# Fitting a helical minibinder to a pelota protein

A partly greasy surface with charged edges poses a chemical problem: a binder must cover the nonpolar side chains without stripping polar groups of water and leaving them unpartnered. The target here is ERF1 domain-containing 1 protein (PELO, DOM34, pelA) from environmental samples, possibly a single domain of it.

Target sequence: MGLDETKRANEYGAIDSLIFSEKAIQSNDEQEIMNFLNDVESKGGSVYSVDATTDAGLRVTGLGGIISILRFAVESS

The starting minibinder has 91 residues: SPFSKEDYWEELKEELKSLRERITEIFEAAKEQGNEFADRKFALVKNLAAQIERYFEASDDPDEDVIELIEVLLKVAEEFLDQIVEFLENN

Structure prediction before any mutation:
């Protein structure tokens, strides 16, 4: 999942749950990522981290570090 | 070939059934403890299972990207269930 795509979904308030790998915060945009996660929560989404050393966390990292679950999958324009 | 995309797709559906059964078992074992940590992770795991179900319903011919996503979501769900079990065993 790309961060830009996830941010776009969040503009519509579409994010129900966001899963991120802790390694995704290690970029030079840590403040931007943290601000985004807070914005997701402010719009009613739930944010969850996965430990990057686990199999699940490594797989999430391999997909780009962020996975979003939308409130509905009918339209993701 | 004895191994096909359709056979693997059905195998993933069986994994989802097992995940739902495990969610139910752990929830019944934990419901009297009333812990916010466990409750938040249960909510996520239930949402993951529902999202996986929607992927199965949305496509009869999923591409490799969808299959990979389903595999990751199953792993995340199992990881969170393992964390819930570990928490319950230590409390």
């Amino acid at each position: 999942m790309g961060l830009d795509e996830t941010k776009r979904a969040n503009e519509y308030g579409a994010i129900d749950s966001l899963i991120f790998s802790e390694k995704a915060i290690q970029s030079n945009d840590e403040q931007e990522i943290m601000n985004f996660l807070n914005d997701v929560e402010s719009k009613g989404g739930s944010v969850y981290s996965v430990d990057a050393t686990t199999d699940a966390g490594l797989r999430v990292t391999g997909l780009g570090g962020i996975i979003s679950i939308l409130r509905f999958a009918v339209e993701s324009s | 070939s004895p191994f096909s995309k359709e056979d693997y797709w059905e195998e993933l559906k069986e994994e989802l059934k097992s995940l739902r059964e495990r969610i139910t078992e752990i929830f019944e074992a934990a419901k009297e403890q009333g812990n916010e940590f466990a409750d938040r992770k249960f909510a996520l795991v239930k949402n993951l299972a529902a999202q996986i179900e929607r992927y199965f319903e949305a496509s009869d011919d999923p591409d490799e990207d969808v299959i990979e996503l389903i595999e990751v979501l199953l792993k995340v769900a199992e990881e969170f269930l393992d964390q819930i079990v570990e928490f319950l065993e230590n409390n």

On the target, strands supply Ile19, Tyr48, Val50, Ile67 and Ile69, and a neighboring helical stretch adds Ala56, Val60 and Leu63. The target's charged Asp16, Asp55 and Arg59 accompany them. The binder meets this surface with its second and third helices.

All structures and outcomes here are computational predictions, and none has been checked by experiment. Every replacement is in the binder, and each candidate is built from and compared with the current lead, initially the starting design.

## Leu44Phe

Leu44Phe is predicted to destabilize the complex. In helix 2, leucine rests against target Ile19 and Tyr48. Phenylalanine keeps both and reaches target Ser17, but binder Arg40 loses its hydrogen bond to the target's Val47 backbone, and binder Leu48 leaves Ile19. The ring may be too bulky to let its neighbors settle.

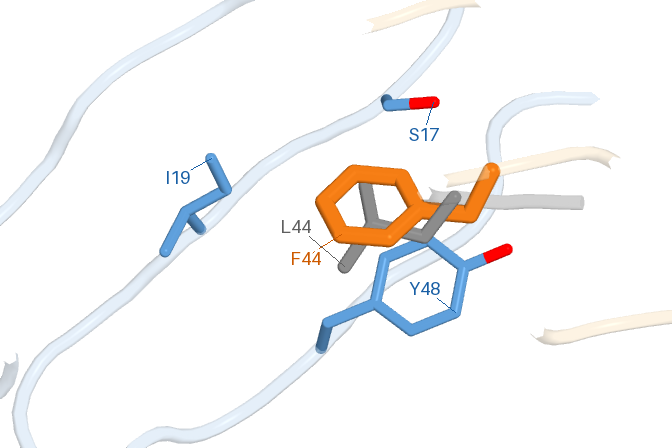
Leu44Phe beside target Ser17, Ile19 and Tyr48, with the old side chain in gray, the new in orange and target residues in blue. Dashes in these pictures mark polar contacts in a single prediction; a bond that most other predictions lack is treated as absent in the text.

## Val72Thr, Lys75Met and Glu79Lys

Together, Val72Thr, Lys75Met and Glu79Lys are expected to hurt considerably. All lie in helix 3. Threonine retains valine's contacts with target Arg59, Val60 and Leu63, but brings a hydroxyl into largely nonpolar surroundings. Methionine cannot form Lys75's salt bridge to target Asp55, and Lys79 gives up glutamate's packing on target Thr54 and Ala56. A new salt bridge from binder Glu71 to Arg59 apparently does not compensate.

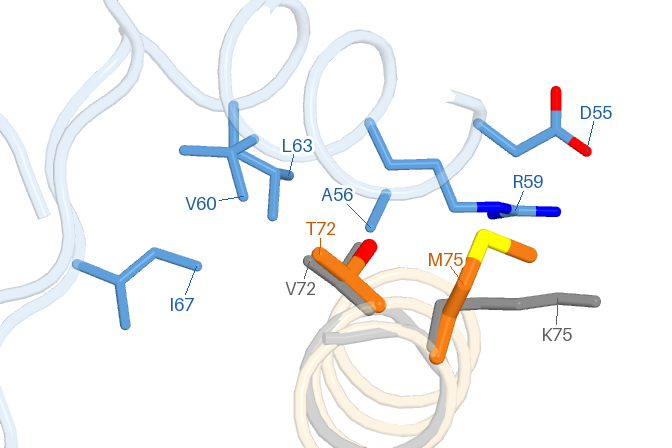
Val72Thr and Lys75Met with target Asp55, Ala56, Arg59, Val60 and Leu63.

## Arg54Met

The Arg54Met candidate is inferior by the score. This helix 2 arginine only grazes target Ile69, and methionine makes no lasting contact. Binder Arg40 again loses its bond to the target backbone, but the local contacts do not explain why.

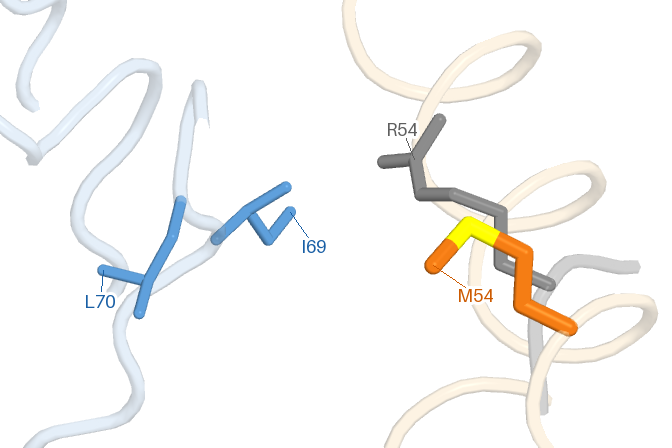
Arg54Met near target Ile69 and Leu70.

## Arg40Met and Val72Phe

Pairing Arg40Met with Val72Phe is predicted to be severely damaging, and no reliable binding arrangement emerges. Methionine lacks the polar tip of Arg40, which lies on target Tyr48 and bonds to the Val47 backbone. Phenylalanine may crowd target Arg59, Val60 and Leu63, where valine fits. Either could be responsible.

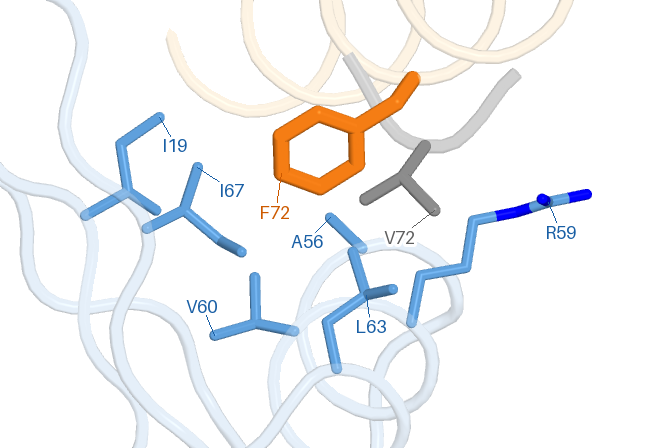
Val72Phe amid target Ala56, Arg59, Val60, Leu63 and Ile67.

## Val72Ile and Lys75Gln

Val72Ile with Lys75Gln is expected to hurt. Isoleucine, though larger, loses valine's contact with target Val60. Glutamine trades the salt bridge to target Asp55 for a hydrogen bond to target Arg59. Binder Glu71 also pairs with Arg59, while binder Arg40 loses its Val47 bond and binder Glu68 leaves target Leu63. The binder may be seated slightly differently.

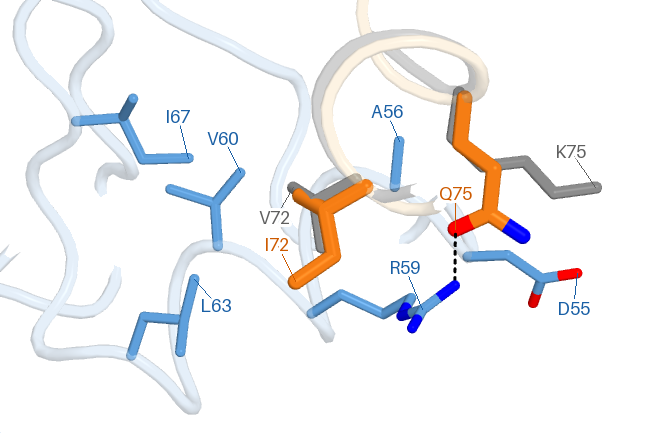
Val72Ile and Lys75Gln facing target Asp55, Arg59, Val60 and Leu63.

## Leu69Ser and Glu79Val

Leu69Ser plus Glu79Val is predicted to destabilize the complex greatly, leaving the binder's placement uncertain. Binder Leu69 only brushes target Leu63 and Ile67, though it may also support the binder's fold. Valine removes the long polar side chain lying on target Thr54 and Ala56. Both new residues also favor helices less than the originals, which could weaken helix 3.

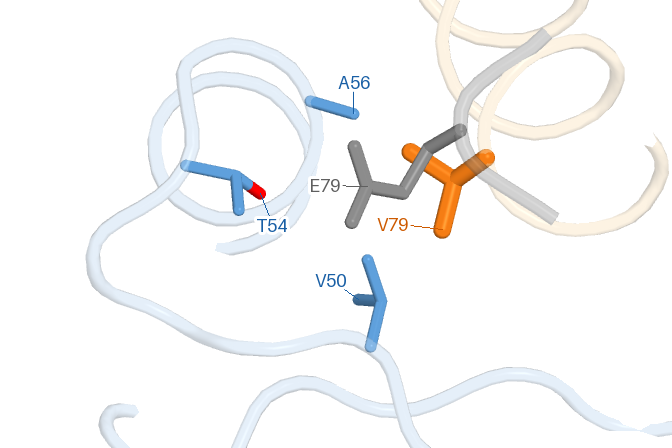
Glu79Val near target Val50, Thr54 and Ala56.

## Arg40Met, Leu69Val and Glu79Arg

The combination of Arg40Met, Leu69Val and Glu79Arg is far inferior by the score. With no dependable model of the complex, new contacts cannot be read. The candidate removes Arg40's hydrogen-bonding tip, shortens a leucine near target Ile67 and reverses the charge beside target Thr54. Their individual costs are unknown.

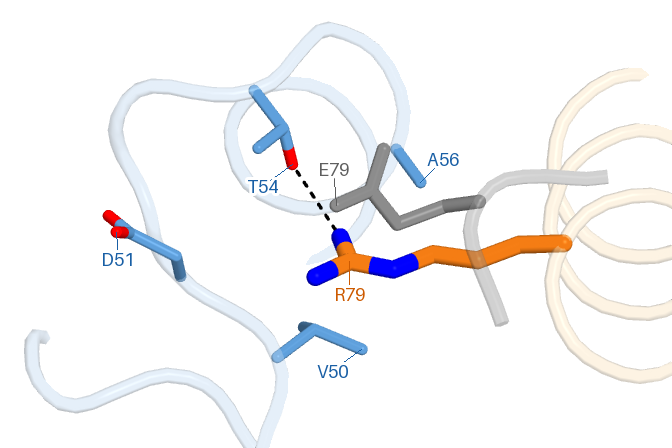
Glu79Arg beside target Val50, Asp51, Thr54 and Ala56.

## Arg40Tyr

Arg40Tyr alone is predicted to be very damaging. Tyrosine still bonds to the target's Val47 backbone and packs on Tyr48, but the binder's main-chain hydrogen bond to Tyr48 disappears, as does binder Glu68's contact with target Leu63. These changes seem modest for such a drop, so arginine's charge or flexibility may matter too.

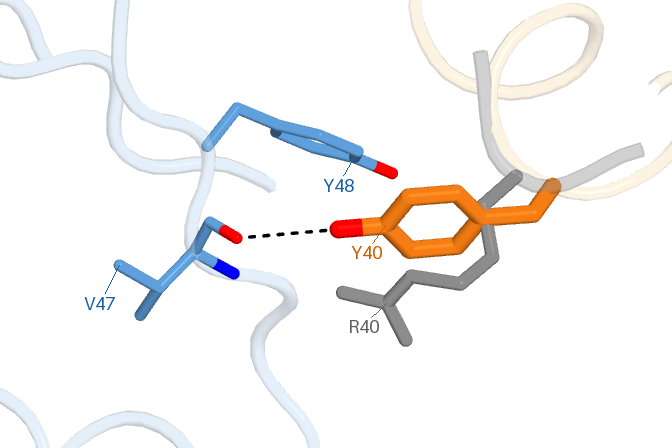
Arg40Tyr against target Val47 and Tyr48.

## Val76Met

Val76Met is expected to hurt badly, and the binder can no longer be placed with confidence. Valine sits on helix 3 against target Ile19, in the middle of the nonpolar patch. Methionine is also hydrophobic but longer, which suggests that this spot has little spare room.

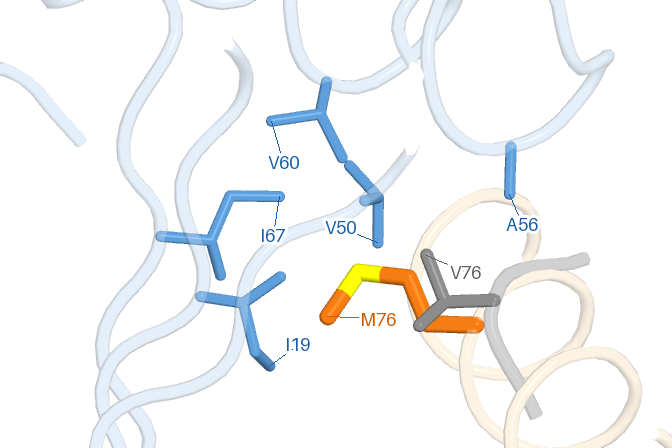
Val76Met among target Ile19, Val50, Ala56, Val60 and Ile67.

## Arg40Thr, Leu48Lys and Phe80Leu

Arg40Thr, Leu48Lys and Phe80Leu are together predicted to destabilize the complex severely, with no trustworthy pose. Lysine brings a charge where binder Leu48 covers target Ile19 and Ile69, and burying an unpaired charge is costly. The other replacements shrink side chains that lie on target Tyr48, so all are plausible causes.

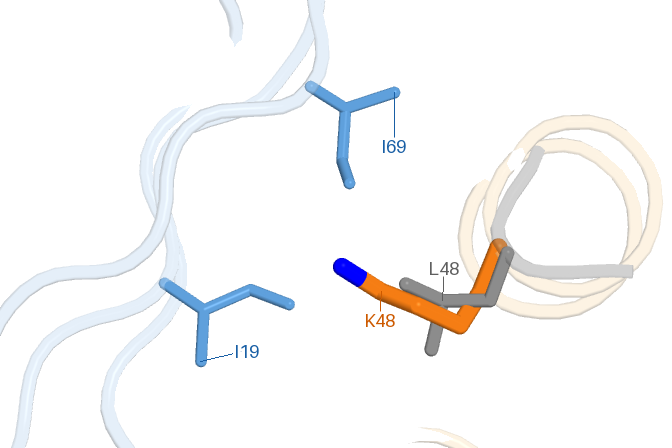
Leu48Lys, overlaid on the earlier design's pose, with target Ile19 and Ile69.

## Asn47Arg and Val72Ala

Asn47Arg with Val72Ala is predicted to be advantageous, and this candidate becomes the current lead. On helix 2, asparagine's hydrogen bond to target Asp16 becomes a salt bridge, and arginine also bonds to target Tyr48. Alanine only skims target Arg59, Leu63 and Ile67. Binder Glu68 loses its packing on Leu63, but binder Glu71 pairs with Arg59, Lys75 packs on target Asp55 and Val76 reaches target Val50.

Charge pairing and a closer approach of helix 3 could both contribute; neither replacement is tested alone.

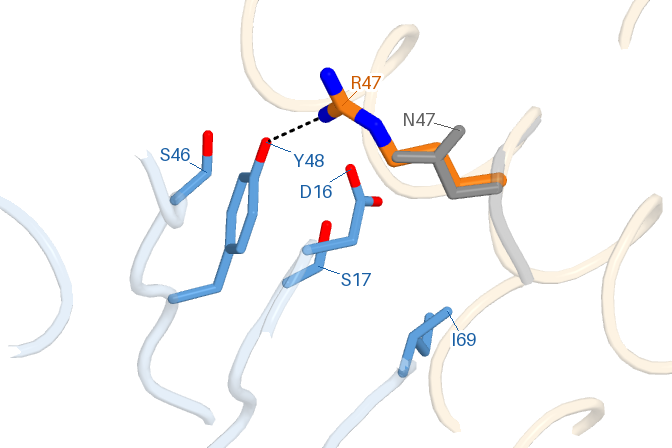
Asn47Arg with target Asp16, Ser17, Ser46, Tyr48 and Ile69.

## Glu68Arg

Glu68Arg is predicted to be tolerated, with essentially no change, so the current lead stands. Both side chains make only glancing contact with target Leu63. This edge of helix 3 is probably exposed enough to accept either charge.

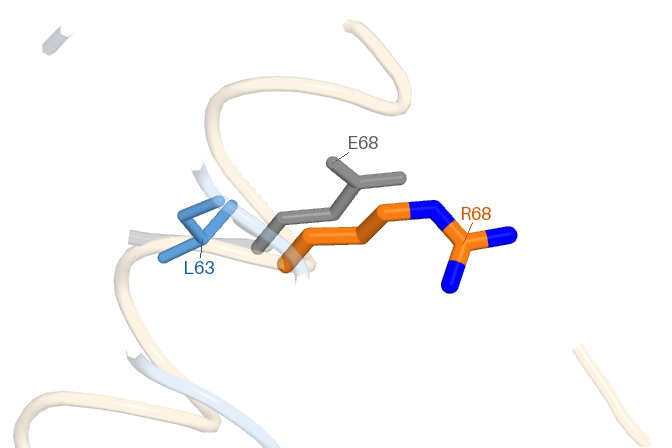
Glu68Arg near target Leu63.

## Arg20Gln

Arg20Gln is about level with the current lead by the score and is not carried forward. Neither residue makes steady contact with the target from this position in helix 1, consistent with the neutral result.

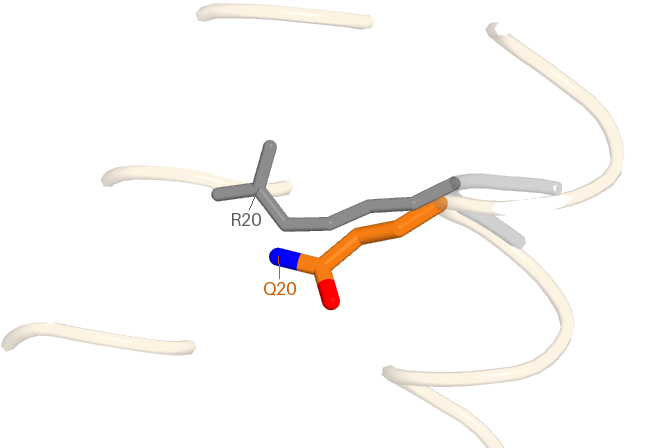
Arg20Gln, with no target residue close enough to draw.

## Arg54Tyr and Ala72Leu

Arg54Tyr and Ala72Leu are expected to hurt greatly, and the model finds no convincing pose. Tyrosine puts a ring at the rim near target Ile69, while leucine adds bulk facing target Arg59, Leu63 and Ile67. Crowding at binder position 72 would fit the earlier phenylalanine and isoleucine candidates, although each carries another replacement.

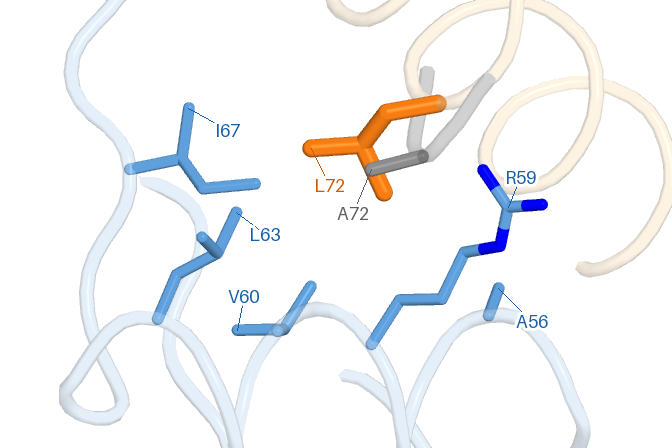
Ala72Leu opposite target Arg59, Val60, Leu63 and Ile67.

## Leu44Ile

Leu44Ile is predicted to stabilize the complex and joins the current lead. Isoleucine touches the same target residues as leucine, Ile19 and Tyr48, so the contacts do not explain the gain. Branching nearer the backbone may give a better fit without phenylalanine's extra volume.

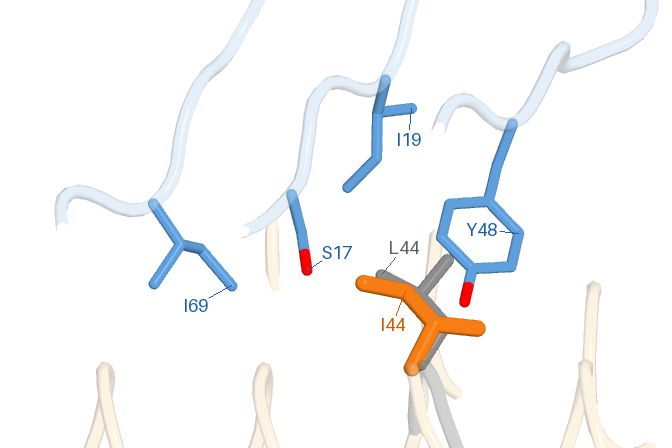
Leu44Ile beside target Ser17, Ile19, Tyr48 and Ile69.

## Arg40Ala and Phe80Asn

With Arg40Ala and Phe80Asn, the candidate is markedly inferior by the score. Alanine forfeits arginine's contacts with target Val47 and Tyr48, and asparagine loses phenylalanine's packing on target Tyr48 and Val50. Binder Ile44 also leaves target Ile19. Binder Arg47 gains a bond to target Ser46 and Gln51 meets target Ile69, but these seem poor compensation for uncovering so much of the tyrosine.

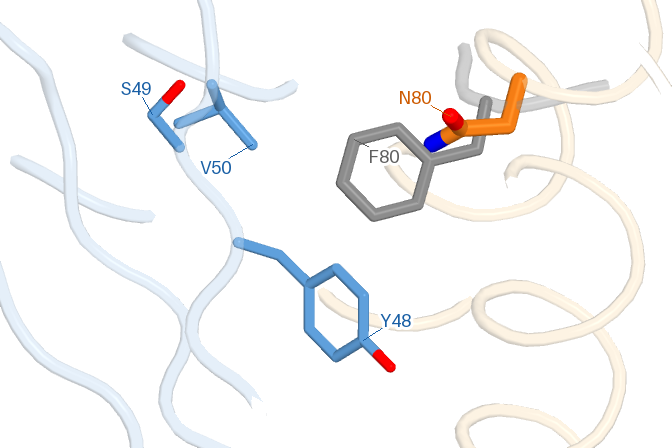
Phe80Asn by target Tyr48, Ser49 and Val50.

## Ile44Met and Arg47Glu

Ile44Met combined with Arg47Glu is predicted to be highly damaging. Methionine keeps target Tyr48 but loses Ile19. Glutamate places a negative charge beside target Asp16, probably turning attraction into repulsion. The losses spread: binder Arg40 releases target Val47 and Tyr48, and binder Glu79 loses a hydrogen bond to target Thr54.

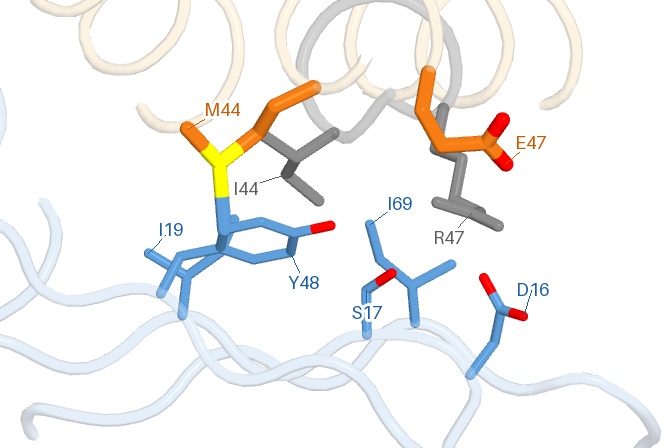
Ile44Met and Arg47Glu with target Asp16, Ile19 and Tyr48.

## Arg47Leu and Leu48Glu

Arg47Leu and Leu48Glu are predicted to destabilize the complex sharply, and no credible arrangement results. Leucine cannot pair with target Asp16, while glutamate brings charge to the spot facing target Ile19 and Ile69. Both positions are now chemically mismatched to their partners, a likely reason for the result.

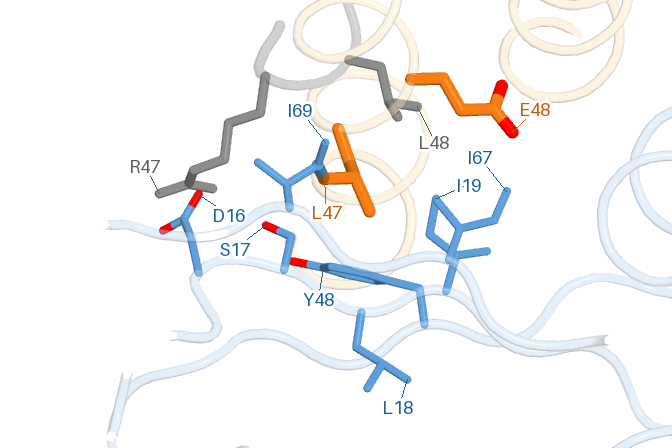
Arg47Leu and Leu48Glu near target Asp16, Ile19, Ile67 and Ile69.

## Arg54Asp, Glu68Arg and Lys75Ala

Arg54Asp, Glu68Arg and Lys75Ala together are expected to help, and all are kept. Aspartate gives up a faint contact with target Ile69, and Arg68 still just brushes target Leu63. Alanine keeps target Ala56 but loses lysine's packing on Asp55 and Arg59, along with the salt bridge. Meanwhile, binder Arg47 and Gln51 settle against target Ile69, and Arg47 bonds to the target's Leu70 backbone, although binder Ile44 leaves Ile19.

The Asp55 salt bridge thus appears dispensable here. Glu68Arg is neutral alone in an earlier lead, which points toward the other replacements without separating them.

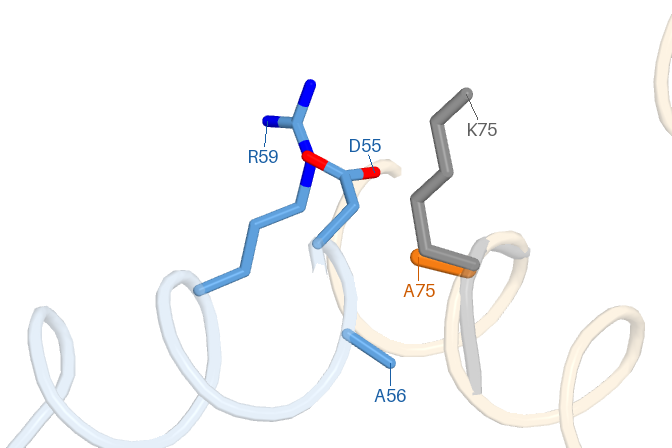
Lys75Ala facing target Asp55, Ala56 and Arg59.

## The resulting design

This last candidate is the best overall, carrying Leu44Ile, Asn47Arg, Arg54Asp, Glu68Arg, Val72Ala and Lys75Ala. It is far superior to the starting design by the score, and its interface is predicted with confidence.

Final sequence: SPFSKEDYWEELKEELKSLRERITEIFEAAKEQGNEFADRKFAIVKRLAAQIEDYFEASDDPDEDVIRLIEALLAVAEEFLDQIVEFLENN

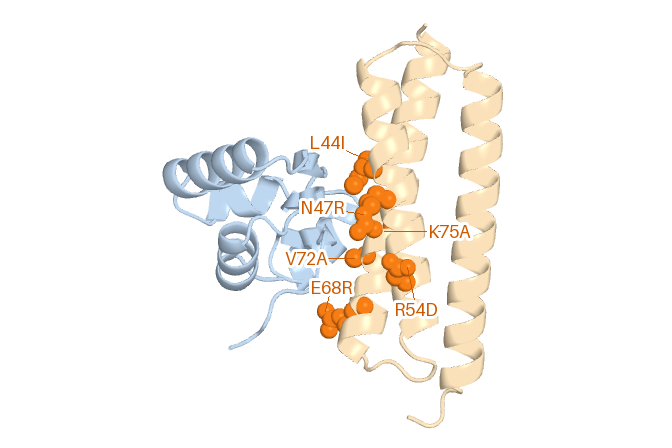
The whole final complex, with the target pale blue, the binder pale orange and the side chains that differ from the start as orange spheres.

## What this target wants

The predictions favor a closely fitted nonpolar center. Binder Ile44 and Phe80 cover target Tyr48, Leu48 covers target Ile19 and Ile69, Val76 meets target Ile19 and Val50, and Leu69 and Leu73 lie on target Ile67. Facing the target's Ala56 and Arg59, the best design has alanines at binder positions 75 and 72.

Around that center, the models favor long polar side chains with matching partners. Binder Arg40 bonds to the target's Val47 backbone, Arg47 pairs with target Asp16, Glu71 pairs with target Arg59, and Glu79 bonds to target Thr54. Binder positions 20 and 68 appear more permissive.

The predictions argue against extra bulk at binder positions 44, 72 and 76, charge at 48, an acid facing target Asp16, and replacing Arg40, Glu79 or Phe80. The evidence is most direct for positions 40, 44 and 76, where single replacements are tested; the other cautions are inferred from combinations.